# Editing an antibody Fv against a DNA-binding protein from Enterobacterales

Target sequence: MITLDIKEFSMLLGIRESEIYHHIRKGIPINGVPFPKPLKQIKTHRFNYEEVMRFIEDLKGKGEL

Starting Fv: VH: EVQLLESGGGLVRPGGSLRLSCAASEFTFSKYNMVWVRQAPGKGLEWVSAIKGKDGKTYYADSVKSRFTISRDNSKNTLYLQMNSLRAEDTAVYYCARQGSSVELGLDLWGRGTLVTVSS VL: QSVLTQPPSVSAAPGQKVAVSCSGSSSIIRLMWISWYQQLPGTAPKLLIYDNNKRPSGIPDRFSGSKSGTSATLGITGLQTGDEADYYCGTKGIVSAIHVFGGGTRLTVL

Co-folded model of the target and the binder:
């Protein structure tokens, strides 16, 4: 399973790591698209690659980027 | 024709200020994210700043944050870059660029650039 | 320094082909939309490839883009002396308007 850490996800989205943590903790969507949940079994937050890919595709479909 | 034209470059001392303008023509300016990119002599392209069309949110490279201010006037189809506290390392040709209407389209329109020289 | 890494230079003879690489992390290369820009001597950059492998109108099909693993690649076939230029890869943060460029590659046609 391919995963991303917080730094990689921050870079991909172009937002600060603190904003990633805020989205995770509060469950806040971006443009109405639910934010991916981190994998629970790892102390360092990591994200499933395919879930991130679907998130990006959903964001693109909103046309707000 | 669809184009961007920068102006306002020149010679300035360290610590000085300049305001760059970018006039857009023949496209719906207000709908596009707009970008400043610079290129120091003999060097590569460096992203400087961007402003979104939808909500006007601004973004800056760390090297210019707090010193530069990007803005736009949609009624005049003009993008601006206010540059304060200029340093020698800010010497570059500054390009205005348009981000395409969808995220995957890249910077699909570029101006010819305006030269800023910061020298004591 | 740069999230995207390019070799400083490449060269090939007229009529031949060349590849210009743009290396990054696997997640960046896999998930982001890569653009390529051509900068002819003394001119502004011009968009050459967008969305990893698509050409804007007016760009001949001898220019191509691809991605694999940790690398994006600009391919140029049927090299002409007019292709001598600097080539940059670039991308944008998905949510923000932050942009990143590779360091650029100088193509010499000899």
């Amino acid at each position: 399973m391919i995963t991303l850490d917080i730094k990689e996800f921050s870079m991909l989205l172009g937002i600060r790591e603190s904003e990633i943590y805020h989205h995770i903790r509060k469950g806040i969507p971006i443009n109405g698209v639910p934010f991916p949940k981190p994998l629970k079994q790892i102390k360092t937050h990591r994200f499933n690659y395919e879930e991130v890919m679907r998130f990006i595709e959903d964001l693109k479909g909103k046309g707000e980027l | 024709e669809v184009q961007l034209l920068e102006s306002g470059g020149g010679l300035v001392r360290p610590g000085g200020s300049l305001r760059l303008s970018c006039a857009a023509s023949e496209f719906t300016f207000s709908k596009y994210n707009m970008v400043w990119v610079r290129q120091a002599p003999g060097k590569g392209l460096e992203w400087v700043s961007a402003i979104k069309g939808k909500d006007g949110k601004t973004y800056y490279a760390d090297s210019v944050k707090s010193r530069f201010t990007i803005s736009r006037d949609n009624s005049k189809n003009t993008l601006y870059l206010q540059m304060n506290s200029l340093r020698a390392e800010d010497t570059a040709v500054y390009y205005c660029a348009r981000q395409g209407s969808s995220v995957e389209l890249g910077l699909d329109l570029w101006g010819r650039g305006t030269l800023v020289t910061v020298s004591s | 320094q740069s999230v995207l890494t390019q070799p400083p230079s490449v060269s090939a003879a007229p009529g031949q082909k060349v590849a210009v690489s743009c290396s990054g992390s696997s997640s960046i290369i896999r998930l982001m939309w890569i653009s390529w820009y051509q900068q002819l001597p003394g001119t502004a950059p011009k968009l050459l490839i967008y969305d990893n492998n698509k050409r804007p109108s007016g760009i001949p099909d001898r220019f191509s883009g691809s991605k694999s693993g940790t690398s994006a690649t600009l391919g140029i076939t049927g090299l002409q002396t007019g292709d001598e230029a600097d080539y940059y890869c670039g991308t944008k943060g998905i949510v923000s308007a932050i942009h990143v460029f590779g360091g650029g590659t100088r193509l010499t046609v000899l």

The site comprised a largely hydrophobic helical face of the target (M11, L12, Y49, M53, I56), the adjoining L13–I15 stretch, and the C-terminal segment from K60 to L65. The light chain initially covered the first two regions, while the heavy chain mainly met the last. All structures and binding outcomes here were computed by prediction, not measured.

Antibody residues are marked heavy or light and numbered sequentially along each chain; unmarked residues belong to the target. Each step was compared with the parent, the best design up to that point.

## 1. Light S96Q

Light S96Q was expected to give a much weaker binder. In CDR-L3, the serine had hydrogen-bonded to the G14 backbone. Glutamine reached I15 and E19 but gave up that bond, and heavy-chain contacts with E64 and L65 also disappeared. A short side chain may fit better beside G14.

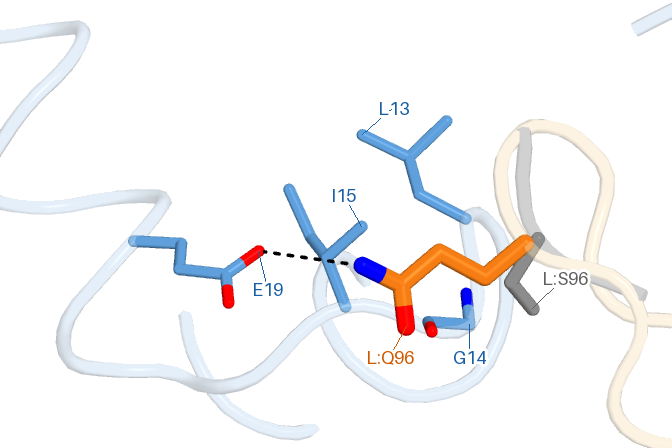
Light S96Q near L13, G14, I15 and E19, with the old side chain gray, the new one orange and target residues blue. Dashes in these pictures mark polar contacts in a single prediction; the text counts only contacts that most of the models share.

## 2. Heavy E104Q

With heavy E104Q, the Fv was expected to be a stronger binder. The CDR-H3 glutamate's salt bridge to K60 gave way to packing against K60 and a hydrogen bond to the G61 backbone, while heavy N33 shifted from L65 to E64. A neutral amide, able to donate hydrogen bonds, perhaps suited this acid-tipped tail better. This design became the parent.

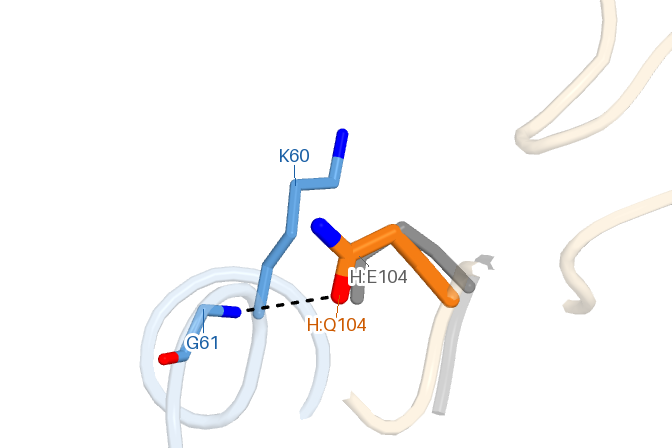
Heavy E104Q beside K60 and G61, with the old binder superimposed on the new pose.

## 3. Heavy S101R

Heavy S101R left predicted binding about unchanged. The serine's backbone had hydrogen-bonded to that of E64, whereas arginine only grazed G63 and E64. The added positive charge formed no salt bridge, and the parent was retained.

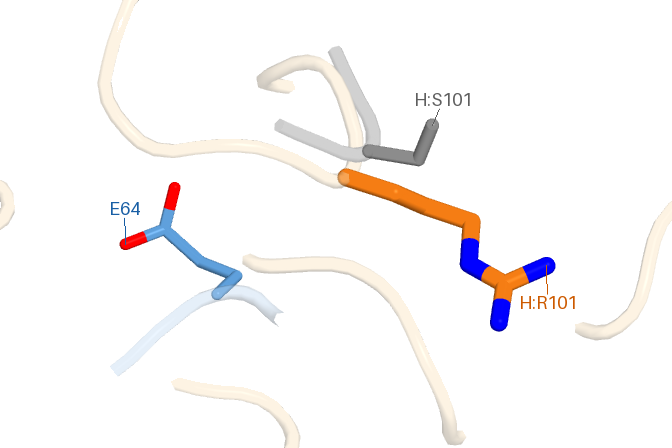
Heavy S101R near E64.

## 4. Heavy N33T; light R30Q, W33F and G93Q

Together, heavy N33T and light R30Q, W33F and G93Q were expected to make a stronger binder. The pose shifted, and E64 was hydrogen-bonded by heavy T33 and the backbones of heavy G53 and K54. Light Q93 bonded to the M11 backbone and lay against G14, where glycine had made little contact. Light F33 kept I56 but released K60, and light Q30 loosened from Y49.

The new hydrogen bonds plausibly helped, although no edit was isolated. All four were carried forward.

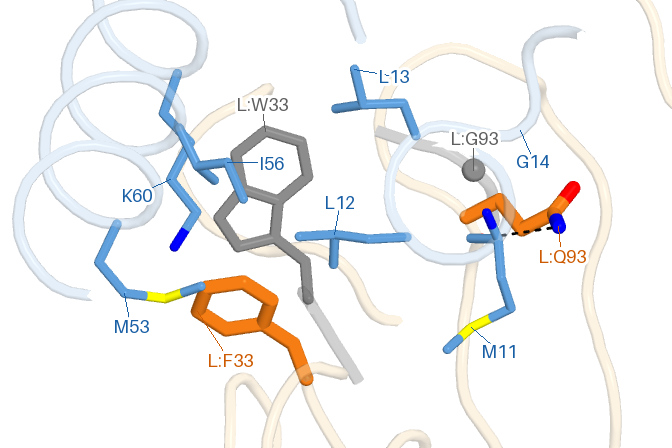
Light W33F and G93Q with M11–G14, M53, I56 and K60.

## 5. Heavy G53T; light L31F, V95T and S96Y

A weaker binder was expected from heavy G53T with light L31F, V95T and S96Y. Light F31 spread beyond leucine's footprint in CDR-L1 to reach I2, L12, V52 and M53. However, light Y96 lost the backbone pairing with L13, and the more polar light T95 lost I15. Heavy T53 bonded to E64 through its side chain instead of its backbone. Disruption of CDR-L3 may have outweighed the added packing.

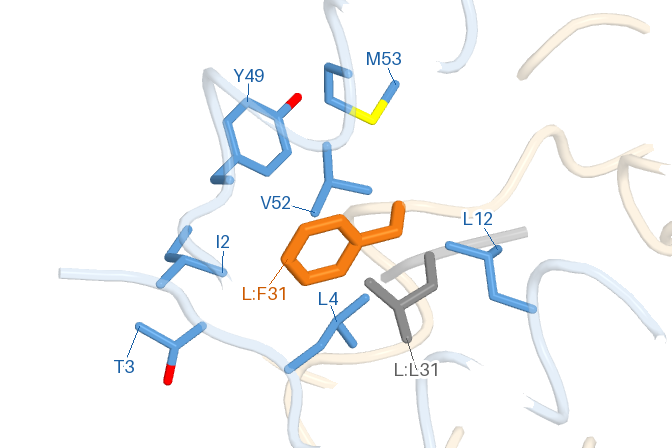
Light L31F among I2, T3, L4, L12, Y49, V52 and M53.

## 6. Heavy T33I and Q99E; light S27V and M32F

The variant carrying heavy T33I and Q99E and light S27V and M32F was expected to be a weaker binder. Heavy I33 and light V27 traded hydrogen bonds to E64 and E8, respectively, for nonpolar contact. Heavy E99 lost the bond to L65, whose terminal carboxylate could repel an acid. Light F32 covered M11 and L12 as methionine had, apparently offering little compensation.

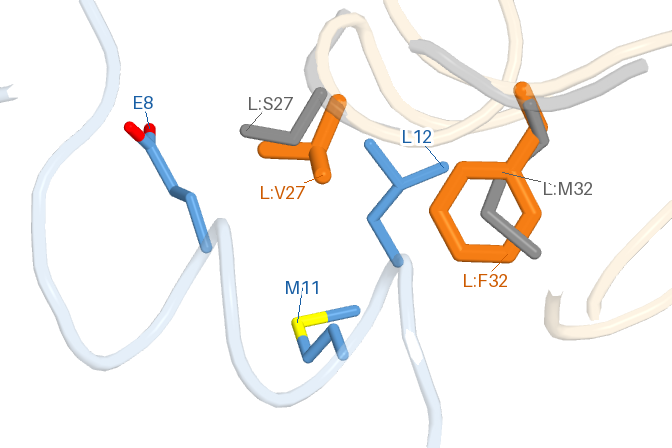
Light M32F and S27V beside E8, M11 and L12.

## 7. Light F33L

Predicted binding was similar after light F33L. Phenylalanine had rested on I56, while the smaller leucine only brushed M53 and I56. The light L31 backbone gained a bond to Y49, but light D51 approached the like-charged E57. The ring seemed dispensable here, though the parent stayed in place.

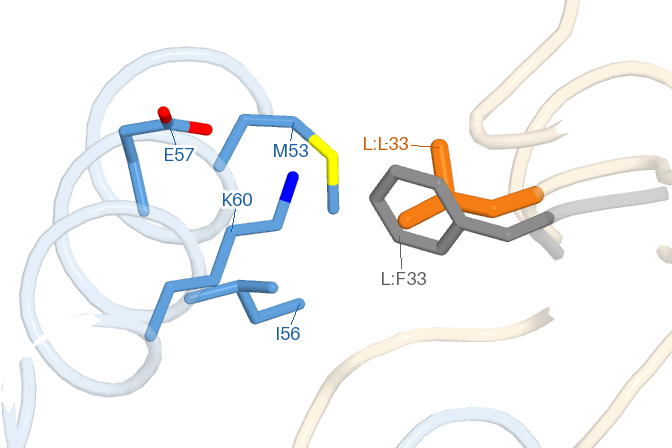
Light F33L near M53, I56, E57 and K60.

## 8. Heavy S102Y and L105I; light Q30K

Combining heavy S102Y and L105I with light Q30K gave a binder expected to be about as strong as the parent. Heavy Y102 still lay against K60 but lost its hydrogen bond, and heavy I105 withdrew from L65. Light K30 gained a salt bridge with E8 and a bond to the T3 backbone. These changes may have cancelled out, and none was kept.

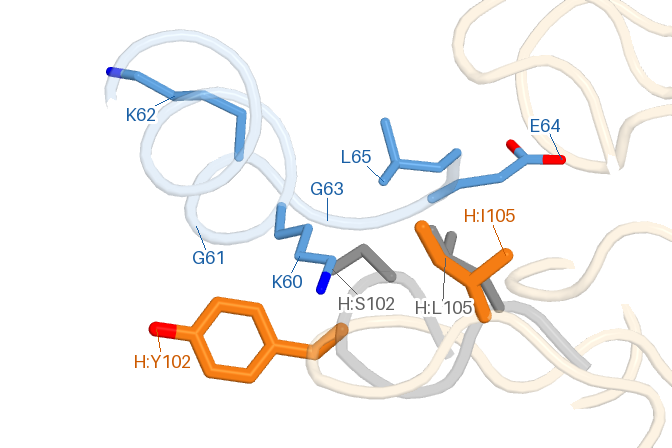
Heavy S102Y and L105I along the target's K60–L65 segment.

## 9. Heavy G53L; light Q30V, L31D and I94N

Heavy G53L plus light Q30V, L31D and I94N was expected to yield a far weaker binder. No reliable binding arrangement emerged, so the new contacts could not be read. In the parent, light L31 had packed against L4, E8 and Y49, and light I94 against L12, L13, I56 and L65. Placing charged or polar groups on these mostly hydrophobic surfaces was a likely cause.

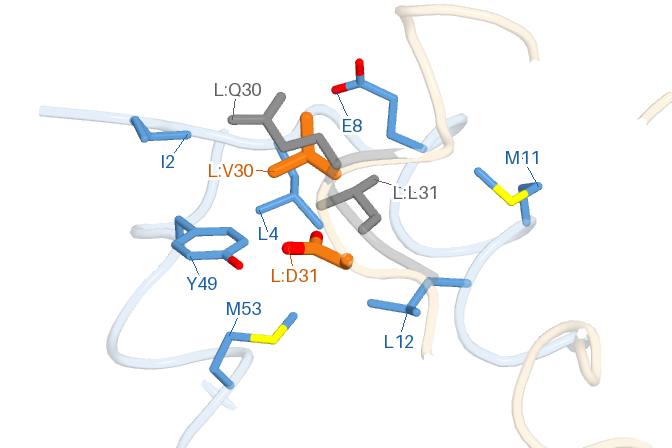
Light L31D and Q30V near L4, E8, L12 and Y49, with the variant superimposed on the parent's pose.

## 10. Heavy V103S

Heavy V103S made no appreciable difference to predicted binding and was not adopted. Both valine and serine made only glancing contact with K60, suggesting that this CDR-H3 side chain contributed little.

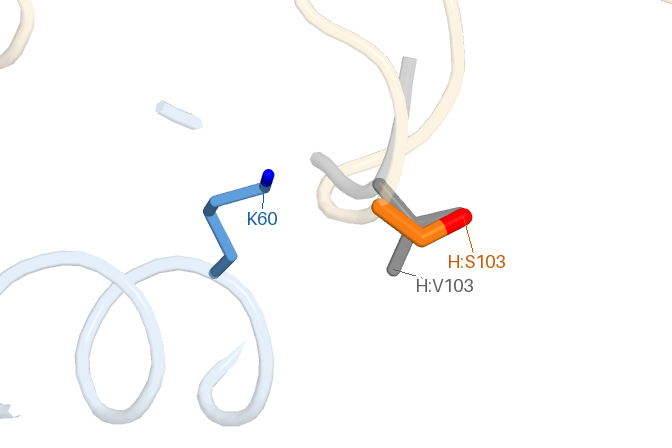
Heavy V103S near K60.

## 11. Heavy K52N and Q99V; light Q93N

With heavy K52N and Q99V and light Q93N, a much weaker binder was expected. Light N93 preserved the contacts with M11 and G14. Heavy V99, lacking an amide, lost the bond to L65, and heavy N52 lost lysine's marginal contact with the tail. Heavy T33 and G53 also released E64, pointing to a loosened hold on the C-terminus as the probable cost.

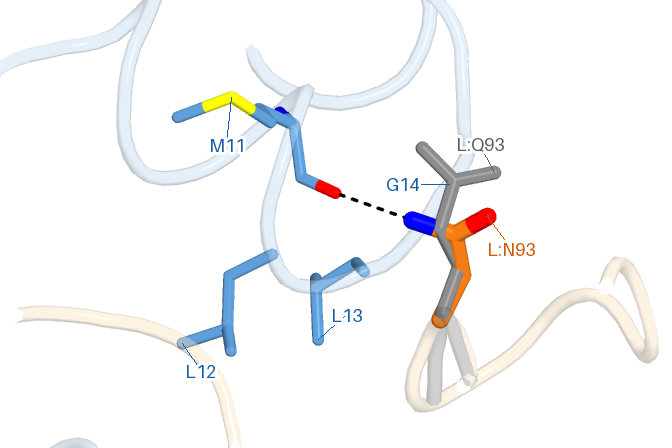
Light Q93N beside M11, L12, L13 and G14.

## 12. Heavy K52Y; light D51Q and I94F

The combination of heavy K52Y with light D51Q and I94F was expected to be a far weaker binder. Heavy Y52 settled against E64, but light Q51 forfeited a salt bridge with K60. Light F94 reached M53 while losing L13 and L65, and light M32 and F33 lost their packing on L12 and I56. The bulky ring may have displaced its neighbours.

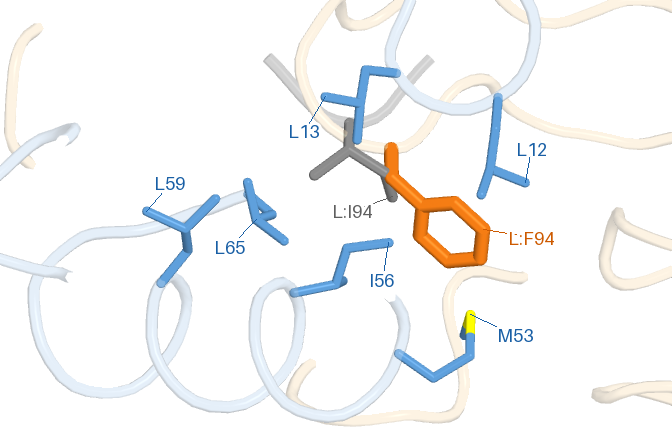
Light I94F among L12, L13, M53, I56, L59 and L65.

## 13. Heavy G106N and D108G; light L31F

Heavy G106N and D108G, together with light L31F, were expected to produce a stronger binder. Neither heavy position made steady target contact before or after. Light F31 again spanned I2, T3, L4, L12, Y49, V52 and M53, while light V3 and I28 gained packing and light S26 took over the bond to E8.

An aromatic ring filling this hydrophobic patch was the most visible explanation, suggesting that other edits caused the loss in step 5. Indirect effects on CDR-H3 could not be excluded. All three edits entered the parent.

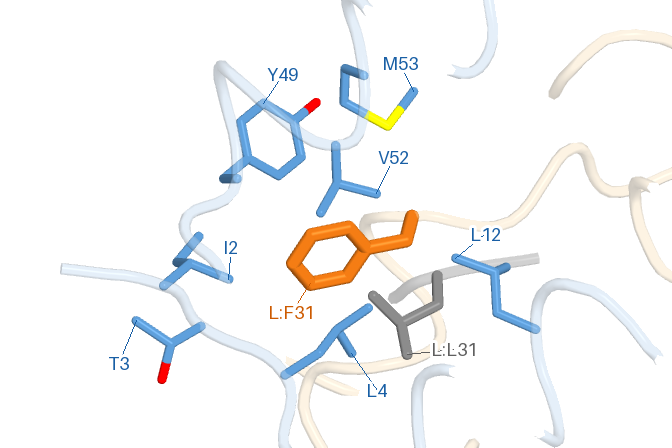
Light L31F against I2, T3, L4, L12, Y49, V52 and M53.

## 14. Heavy T33N; light I28H and Q93Y

A markedly weaker binder was expected after heavy T33N and light I28H and Q93Y. Heavy N33 bonded to L65 instead of E64. Light H28 retained M11 but lost L4 and E8, and light Y93 lost the bond to the M11 backbone. Several supports thus gave way together, leaving their separate costs unresolved.

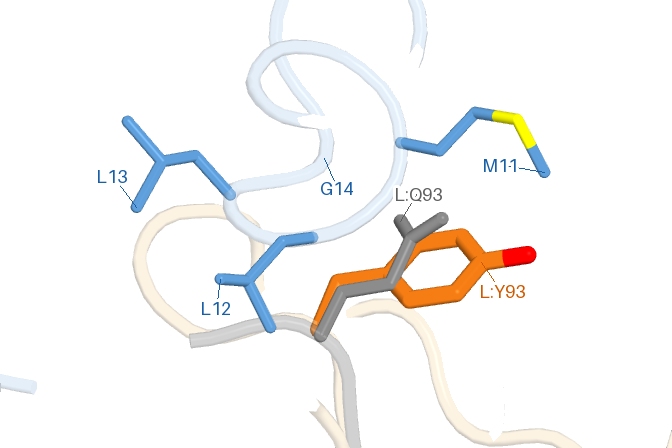
Light Q93Y beside M11, L12, L13 and G14.

## 15. Heavy T33A; light F31R and I94A

Introducing heavy T33A with light F31R and I94A was expected to give a much weaker binder. Heavy A33 no longer bonded to E64, and light R31 retained only Y49 from the ring's broad footprint. Light A94 kept its backbone bond to L12 but stopped packing against it. Lost hydrophobic burial probably compounded the lost polar contacts.

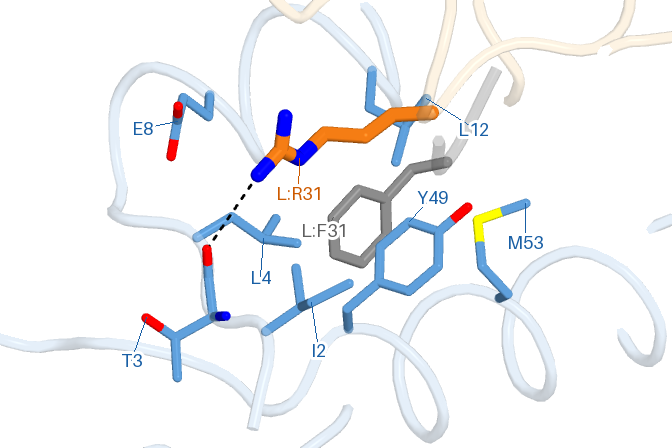
Light F31R near I2, T3, L4, E8, L12, Y49 and M53.

## 16. Heavy G53P; light Q30K, F33W and Q93P

Heavy G53P with light Q30K, F33W and Q93P was expected to make a weaker binder. Light P93, with no hydrogen-bond donor, lost M11, and heavy P53 lost a faint contact with E64. Light W33 kept M53 and I56 but not K60, while light K30 formed no salt bridge this time. Light V3, S26 and I28 also shed contacts, suggesting poorer seating around M11.

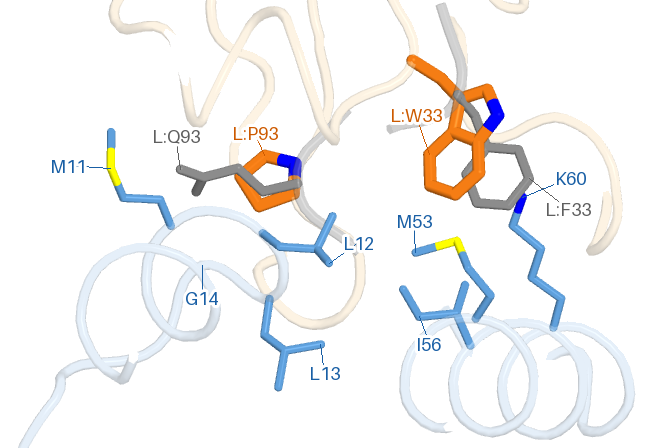
Light F33W and Q93P with M11–G14, M53, I56 and K60.

## Final design and target preferences

The best design came from step 13 and was expected to be a far stronger binder than the starting Fv, with a confidently modelled interface. It carried heavy N33T, E104Q, G106N and D108G, and light R30Q, L31F, W33F and G93Q.

Final Fv: VH: EVQLLESGGGLVRPGGSLRLSCAASEFTFSKYTMVWVRQAPGKGLEWVSAIKGKDGKTYYADSVKSRFTISRDNSKNTLYLQMNSLRAEDTAVYYCARQGSSVQLNLGLWGRGTLVTVSS VL: QSVLTQPPSVSAAPGQKVAVSCSGSSSIIQFMFISWYQQLPGTAPKLLIYDNNKRPSGIPDRFSGSKSGTSATLGITGLQTGDEADYYCGTKQIVSAIHVFGGGTRLTVL

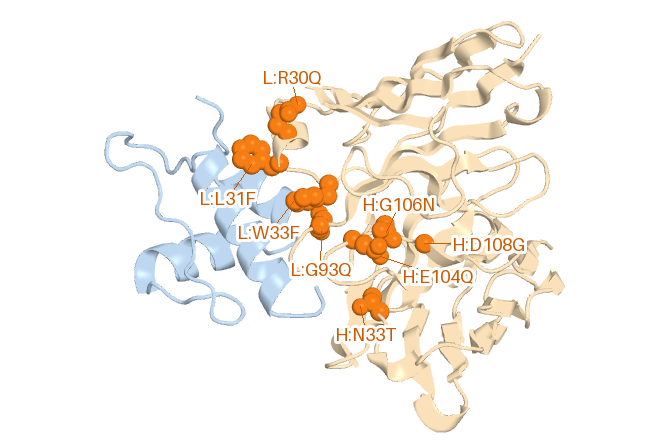
The final complex, with the target pale blue, the binder pale orange and side chains that differ from the start as orange spheres.

The predictions favored hydrophobic packing by the light chain: an aromatic at light 31 over L4, L12, Y49 and M53, and isoleucines at light 28 and 94. They also favored an amide at light 93 for the M11 backbone, and compact light V95 and S96 pairing with the L13 backbone. At the target's tail, they favored neutral polar residues, with heavy T33 bonding to E64, heavy Q99 to L65, and glutamine rather than glutamate at heavy 104. Heavy 101 and 103 and light 33 tolerated the single substitutions tried.

Although most evidence came from combined edits, the predictions argued against charge at light 31, polar, tiny or aromatic replacements at light 94, larger residues at light 96, and removal of the hydrogen bonds to E64 and L65.